Computed effects of mutations in a 68-residue minibinder against a Methanobrevibacter type I restriction modification DNA specificity domain protein

The target was the type I restriction modification DNA specificity domain-containing protein from Methanobrevibacter, in the form shown here: MKTTLDQIAEISIGASISRYSKKYDGEKQKIDVLYCKVDEFYTREGDIAKDIDSKYLTQNGDVIFRLSSPQVAISISENSEIPEGVVVSSKFVIIKPRDVNPDFLAELLNSNIARNQIQKFSEGIIKQIKKNDVARLKFEIPSLEEQKEYVEYINLINKEIKLQKQLLKENIDLKEGIIQKSQGVE
The binder that served as the first best design so far was: ESLYTKKLKVLLRILKFQVEKKKDSKNGKKYEKRFKEIKREAEKAIKEGDIAKIKAITREGQKFFKEL

The predicted pose of the binder on its target:
């Protein structure tokens, strides 16, 4: 049975960086801020209000979802690329799942199931969605045990994809090397 | 334990969930029989350490997953 995301998670928008940086007259601190270019999340150190509310910082178990196209999600864990304590801007929503595996939810949000729903919400030209659009996304949520197995299988598939890409690159390089050798290049 | 053995073992657990969900459907008995056969063949291939058979059974299991 399908449920809406707001029924299984707390969803909040990130911090206004302008308010907590450029327009902030109080004491500031050096702290990592979350960015996303295309589909790659990364951090960059910024000067952010020292009293910024901790609700705007990443916590283990969070799922961060970008509101502009392409919409992409990442889960925050001890083993994730993005650690705890990173400032999340209003370009993202912070999703705190309740009794849902965060890695599974991130995969759902990155799937065509989510993408097709987002495309219907923004029928027309709109490339950015709002928090409420995310809140009404619908998914079927299997048991936590089943979610764990799906995540594990996906992780094994991703390891295999990485190996296949490495082999492809090596074969492309080998092909070029063979031709260069035939032309007397070492 | 090889990546391919791990992958097949997880797939078997996923298939078990899906077959159980469909046990009362029109084809539930057929699905259960096919799952048991795939499971038996997978366990044999894993015991023998036959990577080629493990990959082949994984492809069969993935095809079954799509049909479910």
Structures and outcomes alike were computed, and no measurement has confirmed the direction of any change in binding.

Round 1 placed arginine in place of Ile14, in the binder's first helix. The variant was predicted to weaken binding by a large margin, and the starting design was kept. Ile14 had packed against the target's Glu149, Tyr150 and Tyr153. With arginine there, the prediction gave no dependable placement of the binder, so no new contacts can be described. A likely reason is that a greasy side chain suited the two tyrosines, and a charged one gave up that packing even with a glutamate nearby.

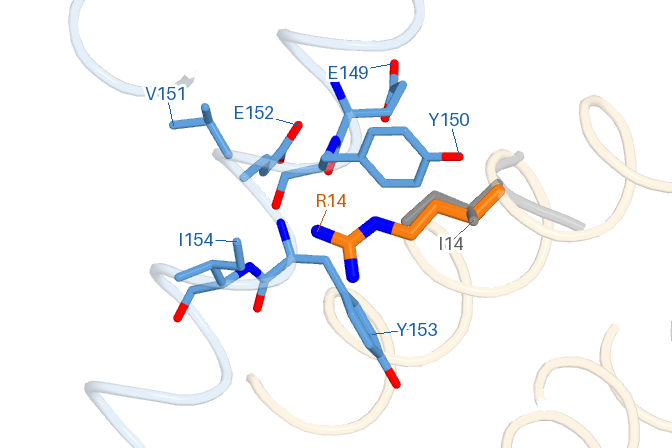
Arginine (orange) in place of Ile14 (gray), laid onto the earlier design's pose, with the target's Glu149, Tyr150, Val151, Glu152, Tyr153 and Ile154 in blue. Only one of the repeated predictions is pictured each time, with dashes for its possible hydrogen bonds; only those that persist from model to model count as bonds in the text.

Round 2 combined two mutations in the first helix: methionine in place of Leu3 and asparagine in place of Phe17. The pair ranked far lower than the best design so far, which stayed unchanged. Leu3 had packed on the target's Leu156, Lys159 and Glu160, and Phe17 on Glu145 and Glu146, near the other end of the contact surface. Neither new side chain could be placed with confidence. Asparagine is smaller and more polar than phenylalanine, which may have cost packing, but the two effects cannot be separated.

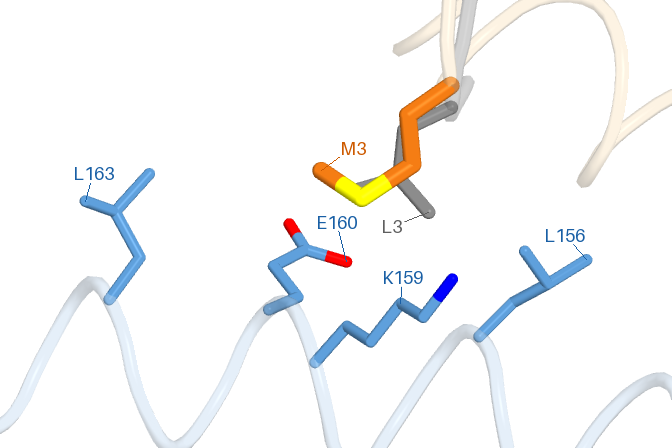
Methionine in place of Leu3, with the target's Leu156, Lys159, Glu160 and Leu163.

Round 3 tested arginine in place of Lys21, late in the first helix. It performed about the same in silico, so the mutation was not carried forward. Lys21 had formed a salt bridge with the target's Glu146, and arginine formed one too. The binder's Phe65, in the third helix, also came to pack on the target's Tyr150, without a clear benefit. The near tie probably reflects the positive charge that both side chains share.

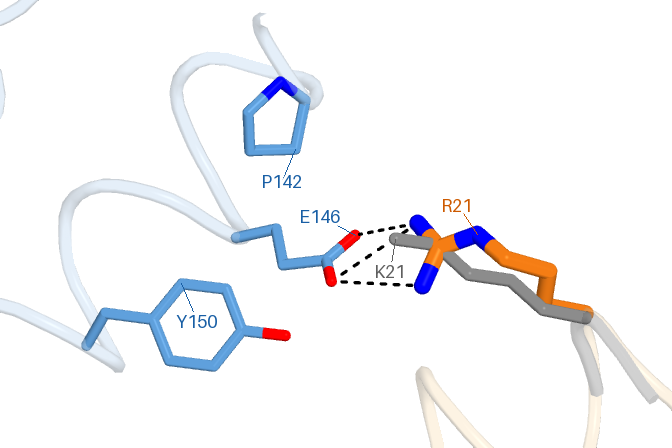
Arginine in place of Lys21, with the target's Pro142, Glu146 and Tyr150.

Round 4 introduced glutamate in place of Lys6 and tyrosine in place of Phe17, both in the first helix. Together they were expected to reduce affinity, and the starting design remained the best. Residue 6 still packed on the target's Leu156 after the change. Tyrosine 17 gained a hydrogen bond to Glu146 but no longer packed on Glu145. Elsewhere the binder's Tyr4, Val10 and Phe65 picked up contacts with Glu160, Leu156 and Tyr150. The contact list therefore does not explain the poorer rank. One possibility is that a negative charge at position 6 was unwelcome on a target surface rich in glutamate, though the tyrosine may equally have contributed.

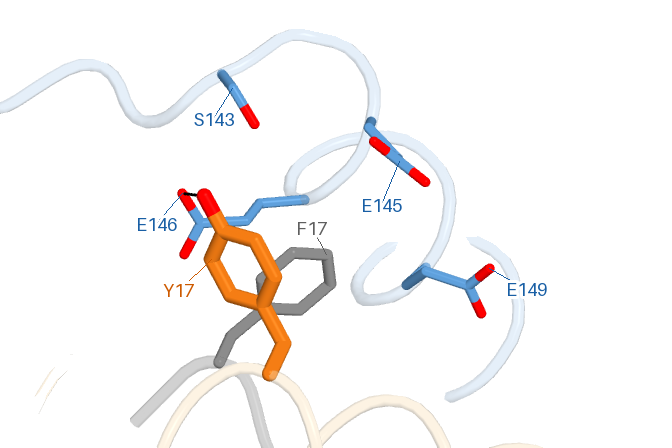
Tyrosine in place of Phe17, with the target's Ser143, Glu145, Glu146 and Glu149.

Round 5 examined a single mutation, glutamate in place of Lys7. Binding was predicted to weaken greatly, and the mutation was dropped. Lys7 sits in the first helix, where it had packed on the target's Tyr153 and Leu156 and formed a salt bridge with Glu160. The variant had no reliable modelled position on the target. Here the inference is fairly direct: the swap put a negative charge where a positive one had paired with a glutamate, so attraction would have given way to repulsion.

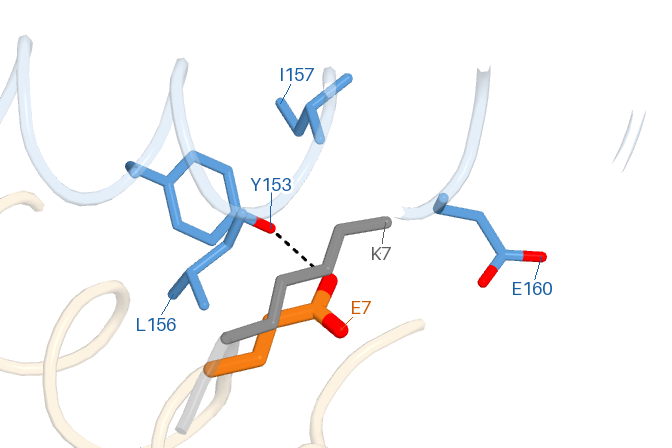
Glutamate in place of Lys7, with the target's Tyr153, Leu156, Ile157 and Glu160.

Round 6 paired valine in place of Lys7 with tyrosine in place of Gln62, the latter in the third helix. This variant substantially underperformed the best design so far in silico, and neither mutation was retained. Lys7 had supplied the salt bridge to the target's Glu160, while Gln62 had made a hydrogen bond to Tyr153. The binding pose was too uncertain to show what replaced them. Valine is uncharged and cannot form the salt bridge, which may account for part of the loss; the share due to tyrosine 62 is unknown.

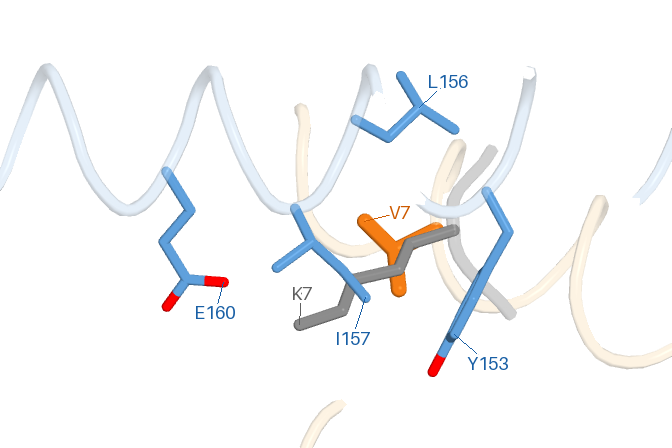
Valine in place of Lys7, with the target's Tyr153, Leu156, Ile157 and Glu160.

Round 7 brought together tyrosine in place of Phe17 and glutamate in place of Gln18, neighbors in the first helix. The double mutant ranked far worse, leaving the starting design in place. Phe17 had packed on the target's Glu145 and Glu146, and Gln18 had hydrogen bonded to Glu146 and Tyr150. Neither contact set could be traced in the variant, whose placement was unreliable. Glutamate at position 18 would set a negative charge beside the target's Glu146, a plausible source of repulsion, although tyrosine 17 was changed at the same time.

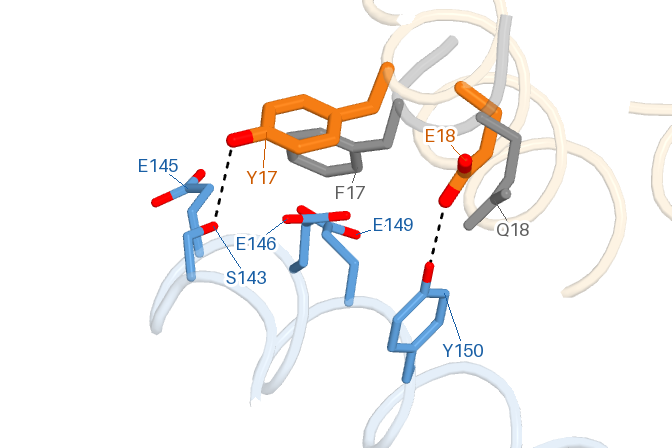
Tyrosine in place of Phe17 and glutamate in place of Gln18, with the target's Ser143, Glu145, Glu146, Glu149 and Tyr150.

Round 8 made three mutations along the first helix: glutamine in place of Lys7, isoleucine in place of Gln18 and tyrosine in place of Lys21. Affinity was expected to fall sharply, and the best design so far did not change. Before the mutations, Lys7 and Lys21 had held salt bridges to the target's Glu160 and Glu146, and Gln18 had hydrogen bonded to Glu146 and Tyr150. The variant lacked a trustworthy pose. Two positive charges facing glutamates were removed at once, which probably hurt, but the round cannot apportion the loss.

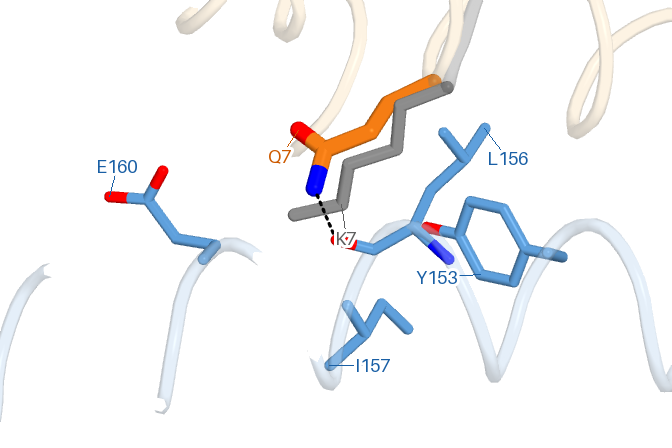
Glutamine in place of Lys7, with the target's Tyr153, Leu156, Ile157 and Glu160.

Round 9 tried lysine in place of Leu3 together with leucine in place of Gln62. The combination was predicted to weaken binding strongly and was set aside. Leu3, near the start of the first helix, had packed on the target's Leu156, Lys159 and Glu160; Gln62, in the third helix, had hydrogen bonded to Tyr153. No firm contacts could be assigned afterward. Lysine at position 3 would bring a positive charge close to the target's Lys159, while leucine at 62 cannot make a side-chain hydrogen bond. Either change could have mattered.

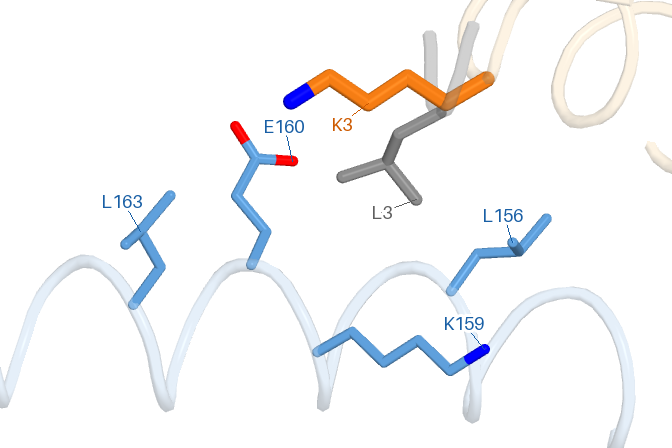
Lysine in place of Leu3, with the target's Leu156, Lys159, Glu160 and Leu163.

Round 10 carried isoleucine in place of Phe17, serine in place of Glu37 and methionine in place of Leu68. The triple mutant outperformed the starting design in silico and became the best design so far, with all three mutations carried forward. Isoleucine 17 packed on the same target residues as phenylalanine had, Glu145 and Glu146. Positions 37, in the second helix, and 68, at the chain's end, had no steady target contact before or after. Elsewhere, Tyr4 now packed on Glu160, Val10 on Leu156 and Lys21 on Glu146. These added contacts may have helped, but the gain cannot be assigned to any one mutation.

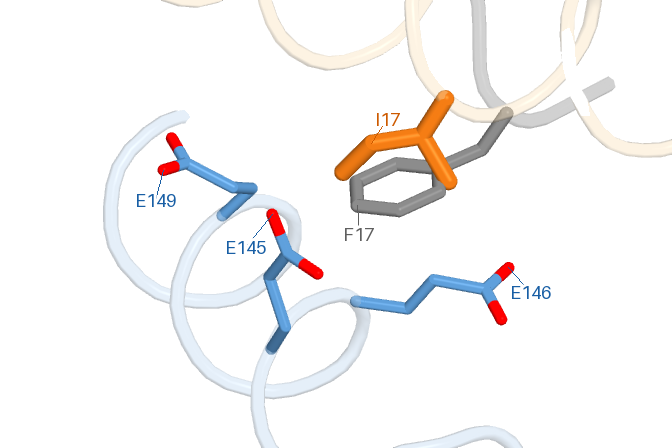
Isoleucine in place of Phe17, with the target's Glu145, Glu146 and Glu149.

Round 11 changed one residue, with glutamate in place of Gln62 in the third helix. It was predicted to strengthen binding, and the variant became the best design so far. Gln62 had hydrogen bonded to the target's Tyr153; glutamate kept that bond and also packed on the tyrosine. The binder's Val10 lost its contact with Leu156, evidently without canceling the benefit. Because this mutation stood alone, the improvement belongs to it, and the closer engagement of Tyr153 is the likeliest reason.

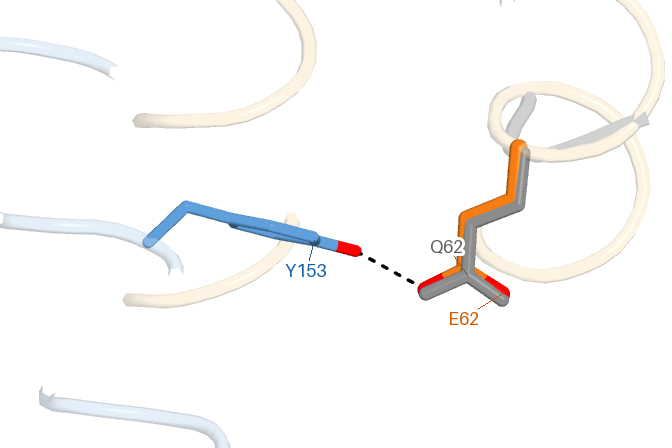
Glutamate in place of Gln62, with the target's Tyr153.

Round 12 put asparagine in place of Tyr4, arginine in place of Val10 and methionine in place of Gln18, all in the first helix. The result ranked far below the best design so far, which was retained. Tyr4 had made only slight contact with the target's Glu160. Val10 had packed on Glu152 and Tyr153, and Gln18 had hydrogen bonded to Glu146 and Tyr150. With no settled pose, the new contacts are unknown. Methionine cannot replace the side-chain hydrogen bonds of glutamine, and arginine is much larger and more polar than valine, so either may have contributed.

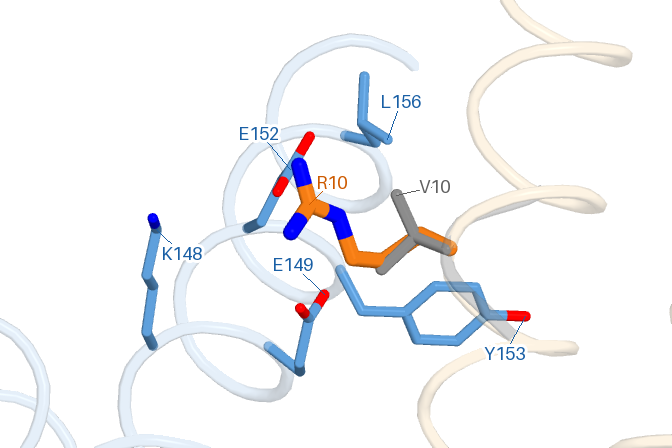
Arginine in place of Val10, laid onto the earlier design's pose, with the target's Lys148, Glu149, Glu152, Tyr153 and Leu156.

Round 13 exchanged three more residues of the first helix: alanine in place of Leu3, glutamine in place of Leu11 and methionine in place of Gln18. Modelled binding was much weaker, and none of the three was kept. Leu3 had covered the target's Leu156, Lys159 and Glu160, Leu11 had packed on Tyr153, and Gln18 had bonded to Glu146 and Tyr150. The variant's placement was not dependable. Alanine is smaller than leucine and glutamine more polar, so lost greasy packing is a reasonable suspicion, but not one this round isolates.

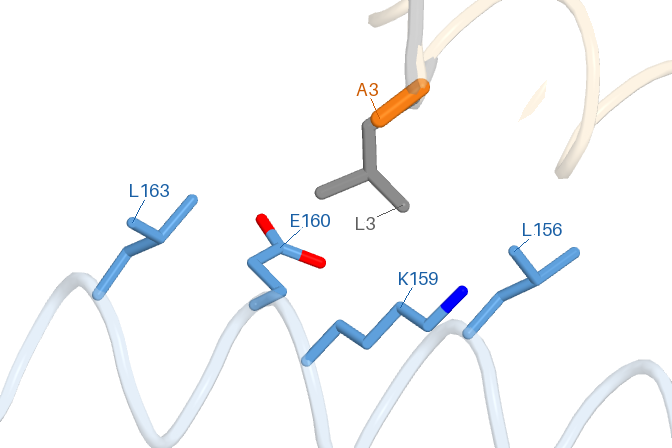
Alanine in place of Leu3, laid onto the earlier design's pose, with the target's Leu156, Lys159, Glu160 and Leu163.

Round 14 combined arginine in place of Leu3, leucine in place of Arg13 and phenylalanine in place of Lys21. It was expected to reduce affinity by a wide margin, so the best design so far stood. Arg13, midway along the first helix, had formed salt bridges with the target's Glu149 and Glu152, and Lys21 had formed one with Glu146. No confident arrangement emerged for the variant. The loss of two positive charges opposite glutamates probably counted against it, as may the new charge at position 3.

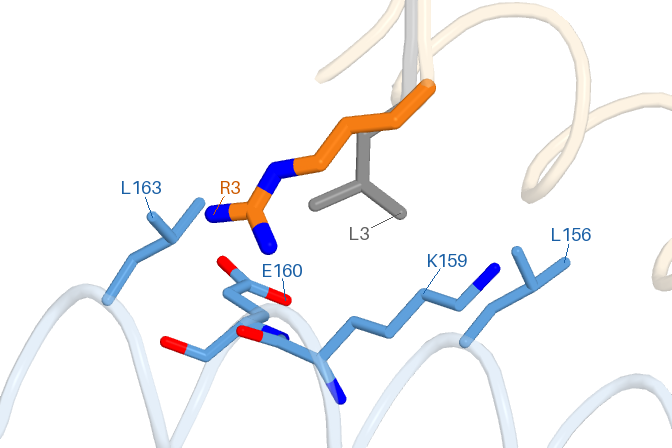
Arginine in place of Leu3, laid onto the earlier design's pose, with the target's Leu156, Lys159, Glu160 and Leu163.

Round 15 isolated position 3, with threonine in place of Leu3. Even alone, the mutation ranked far worse and was not adopted. Leucine had packed on the target's Leu156, Lys159 and Glu160; threonine kept only a faint touch on Leu156. The binder's Ile17 also lost its packing on Glu145. Threonine is smaller and more polar than leucine, which fits the shrunken contact.

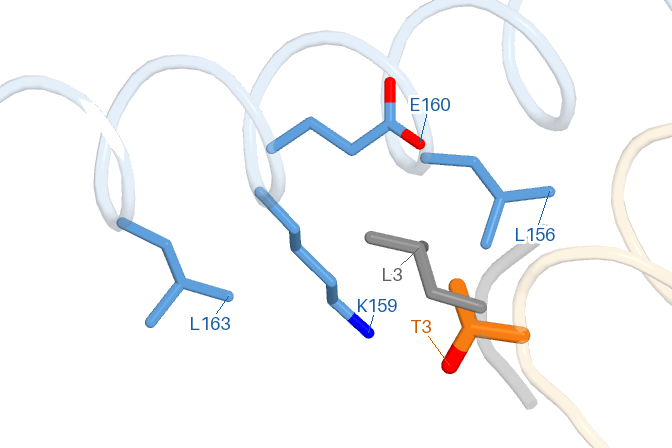
Threonine in place of Leu3, with the target's Leu156, Lys159, Glu160 and Leu163.

Round 16 set glutamate in place of Lys30, in the second helix, and phenylalanine in place of Lys66, in the third. The pair ranked higher than the best design so far and replaced it. Neither position had a steady target contact before or after mutation. The contacts therefore do not explain the gain, and it cannot be divided between the two.

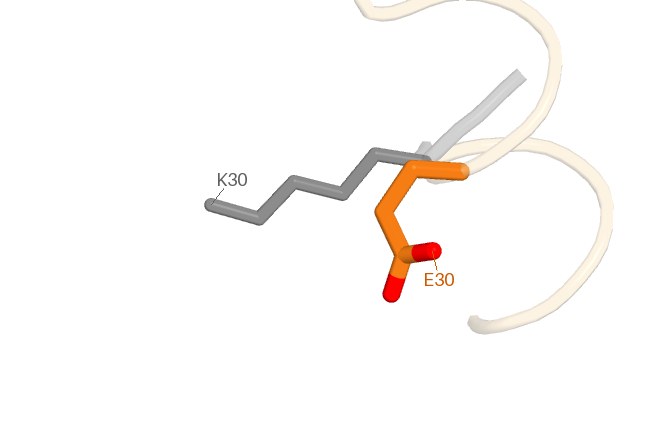
Glutamate in place of Lys30, with no target residue close enough to be drawn.

Round 17 joined methionine in place of Leu3, isoleucine in place of Val10 and lysine in place of Glu62. This combination was predicted to bind far more weakly, and the best design so far was left as it was. Leu3 had its familiar packing, Val10 had touched the target's Glu152, Tyr153 and Leu156, and Glu62 had both packed on and hydrogen bonded to Tyr153. None of this could be followed into the variant, which had no credible pose. Lysine reverses the charge at position 62, but the three changes cannot be told apart.

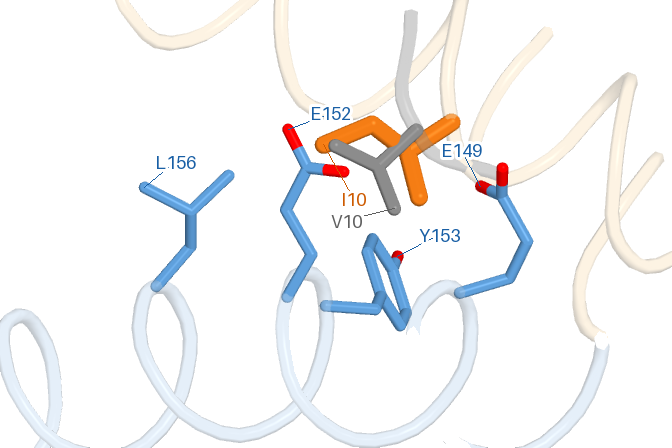
Isoleucine in place of Val10, with the target's Glu149, Glu152, Tyr153 and Leu156.

The best design overall was the one from round 16, which ranked far better than the starting design in silico. It carries isoleucine 17, glutamate 30, serine 37, glutamate 62, phenylalanine 66 and methionine 68: ESLYTKKLKVLLRILKIQVEKKKDSKNGKEYEKRFKSIKREAEKAIKEGDIAKIKAITREGEKFFFEM

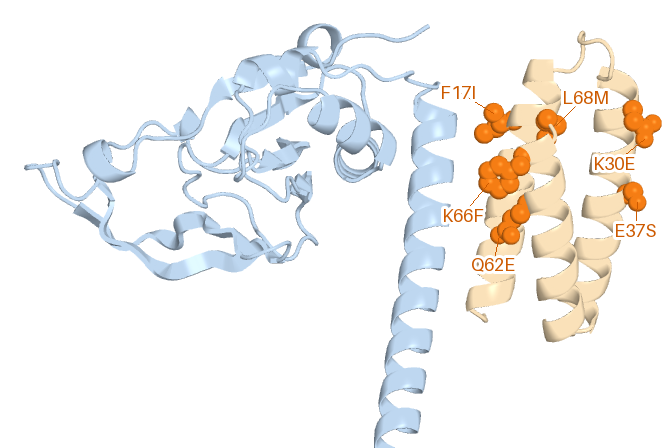
The whole final complex, with the target in pale blue, the binder in pale orange and the side chains that differ from the start as orange spheres.

Taken together, the predictions favor a binder that lays its first helix along the target's helical segment from Glu145 to Glu160, offering greasy side chains to Tyr150, Tyr153 and Leu156 and positive ones to the glutamates. Leucine is favored at position 3: threonine alone was very costly, and every other replacement tried there also failed, though always in company. Isoleucine is favored at 14, where arginine alone did badly. Valine at 10 and leucine at 11 look worth keeping, on evidence from combinations only.

Lysine at 7 is the clearest charged requirement, since glutamate alone was very damaging. Position 21 tolerated arginine as well as lysine, while its uncharged replacements appeared only in failed combinations. Arginine at 13 and glutamine at 18 also seem best left alone, again without isolated tests. At 17, isoleucine came with an improvement and the more polar asparagine and tyrosine with losses, always alongside other mutations. At 62, glutamate is well supported by a single change, so a negative charge is not ruled out everywhere; it depends on the target residue it meets. The main things to avoid are negative charge opposite the target's glutamates and small or polar side chains at position 3. Changes away from the interface can also accompany gains, for reasons these contacts do not reveal.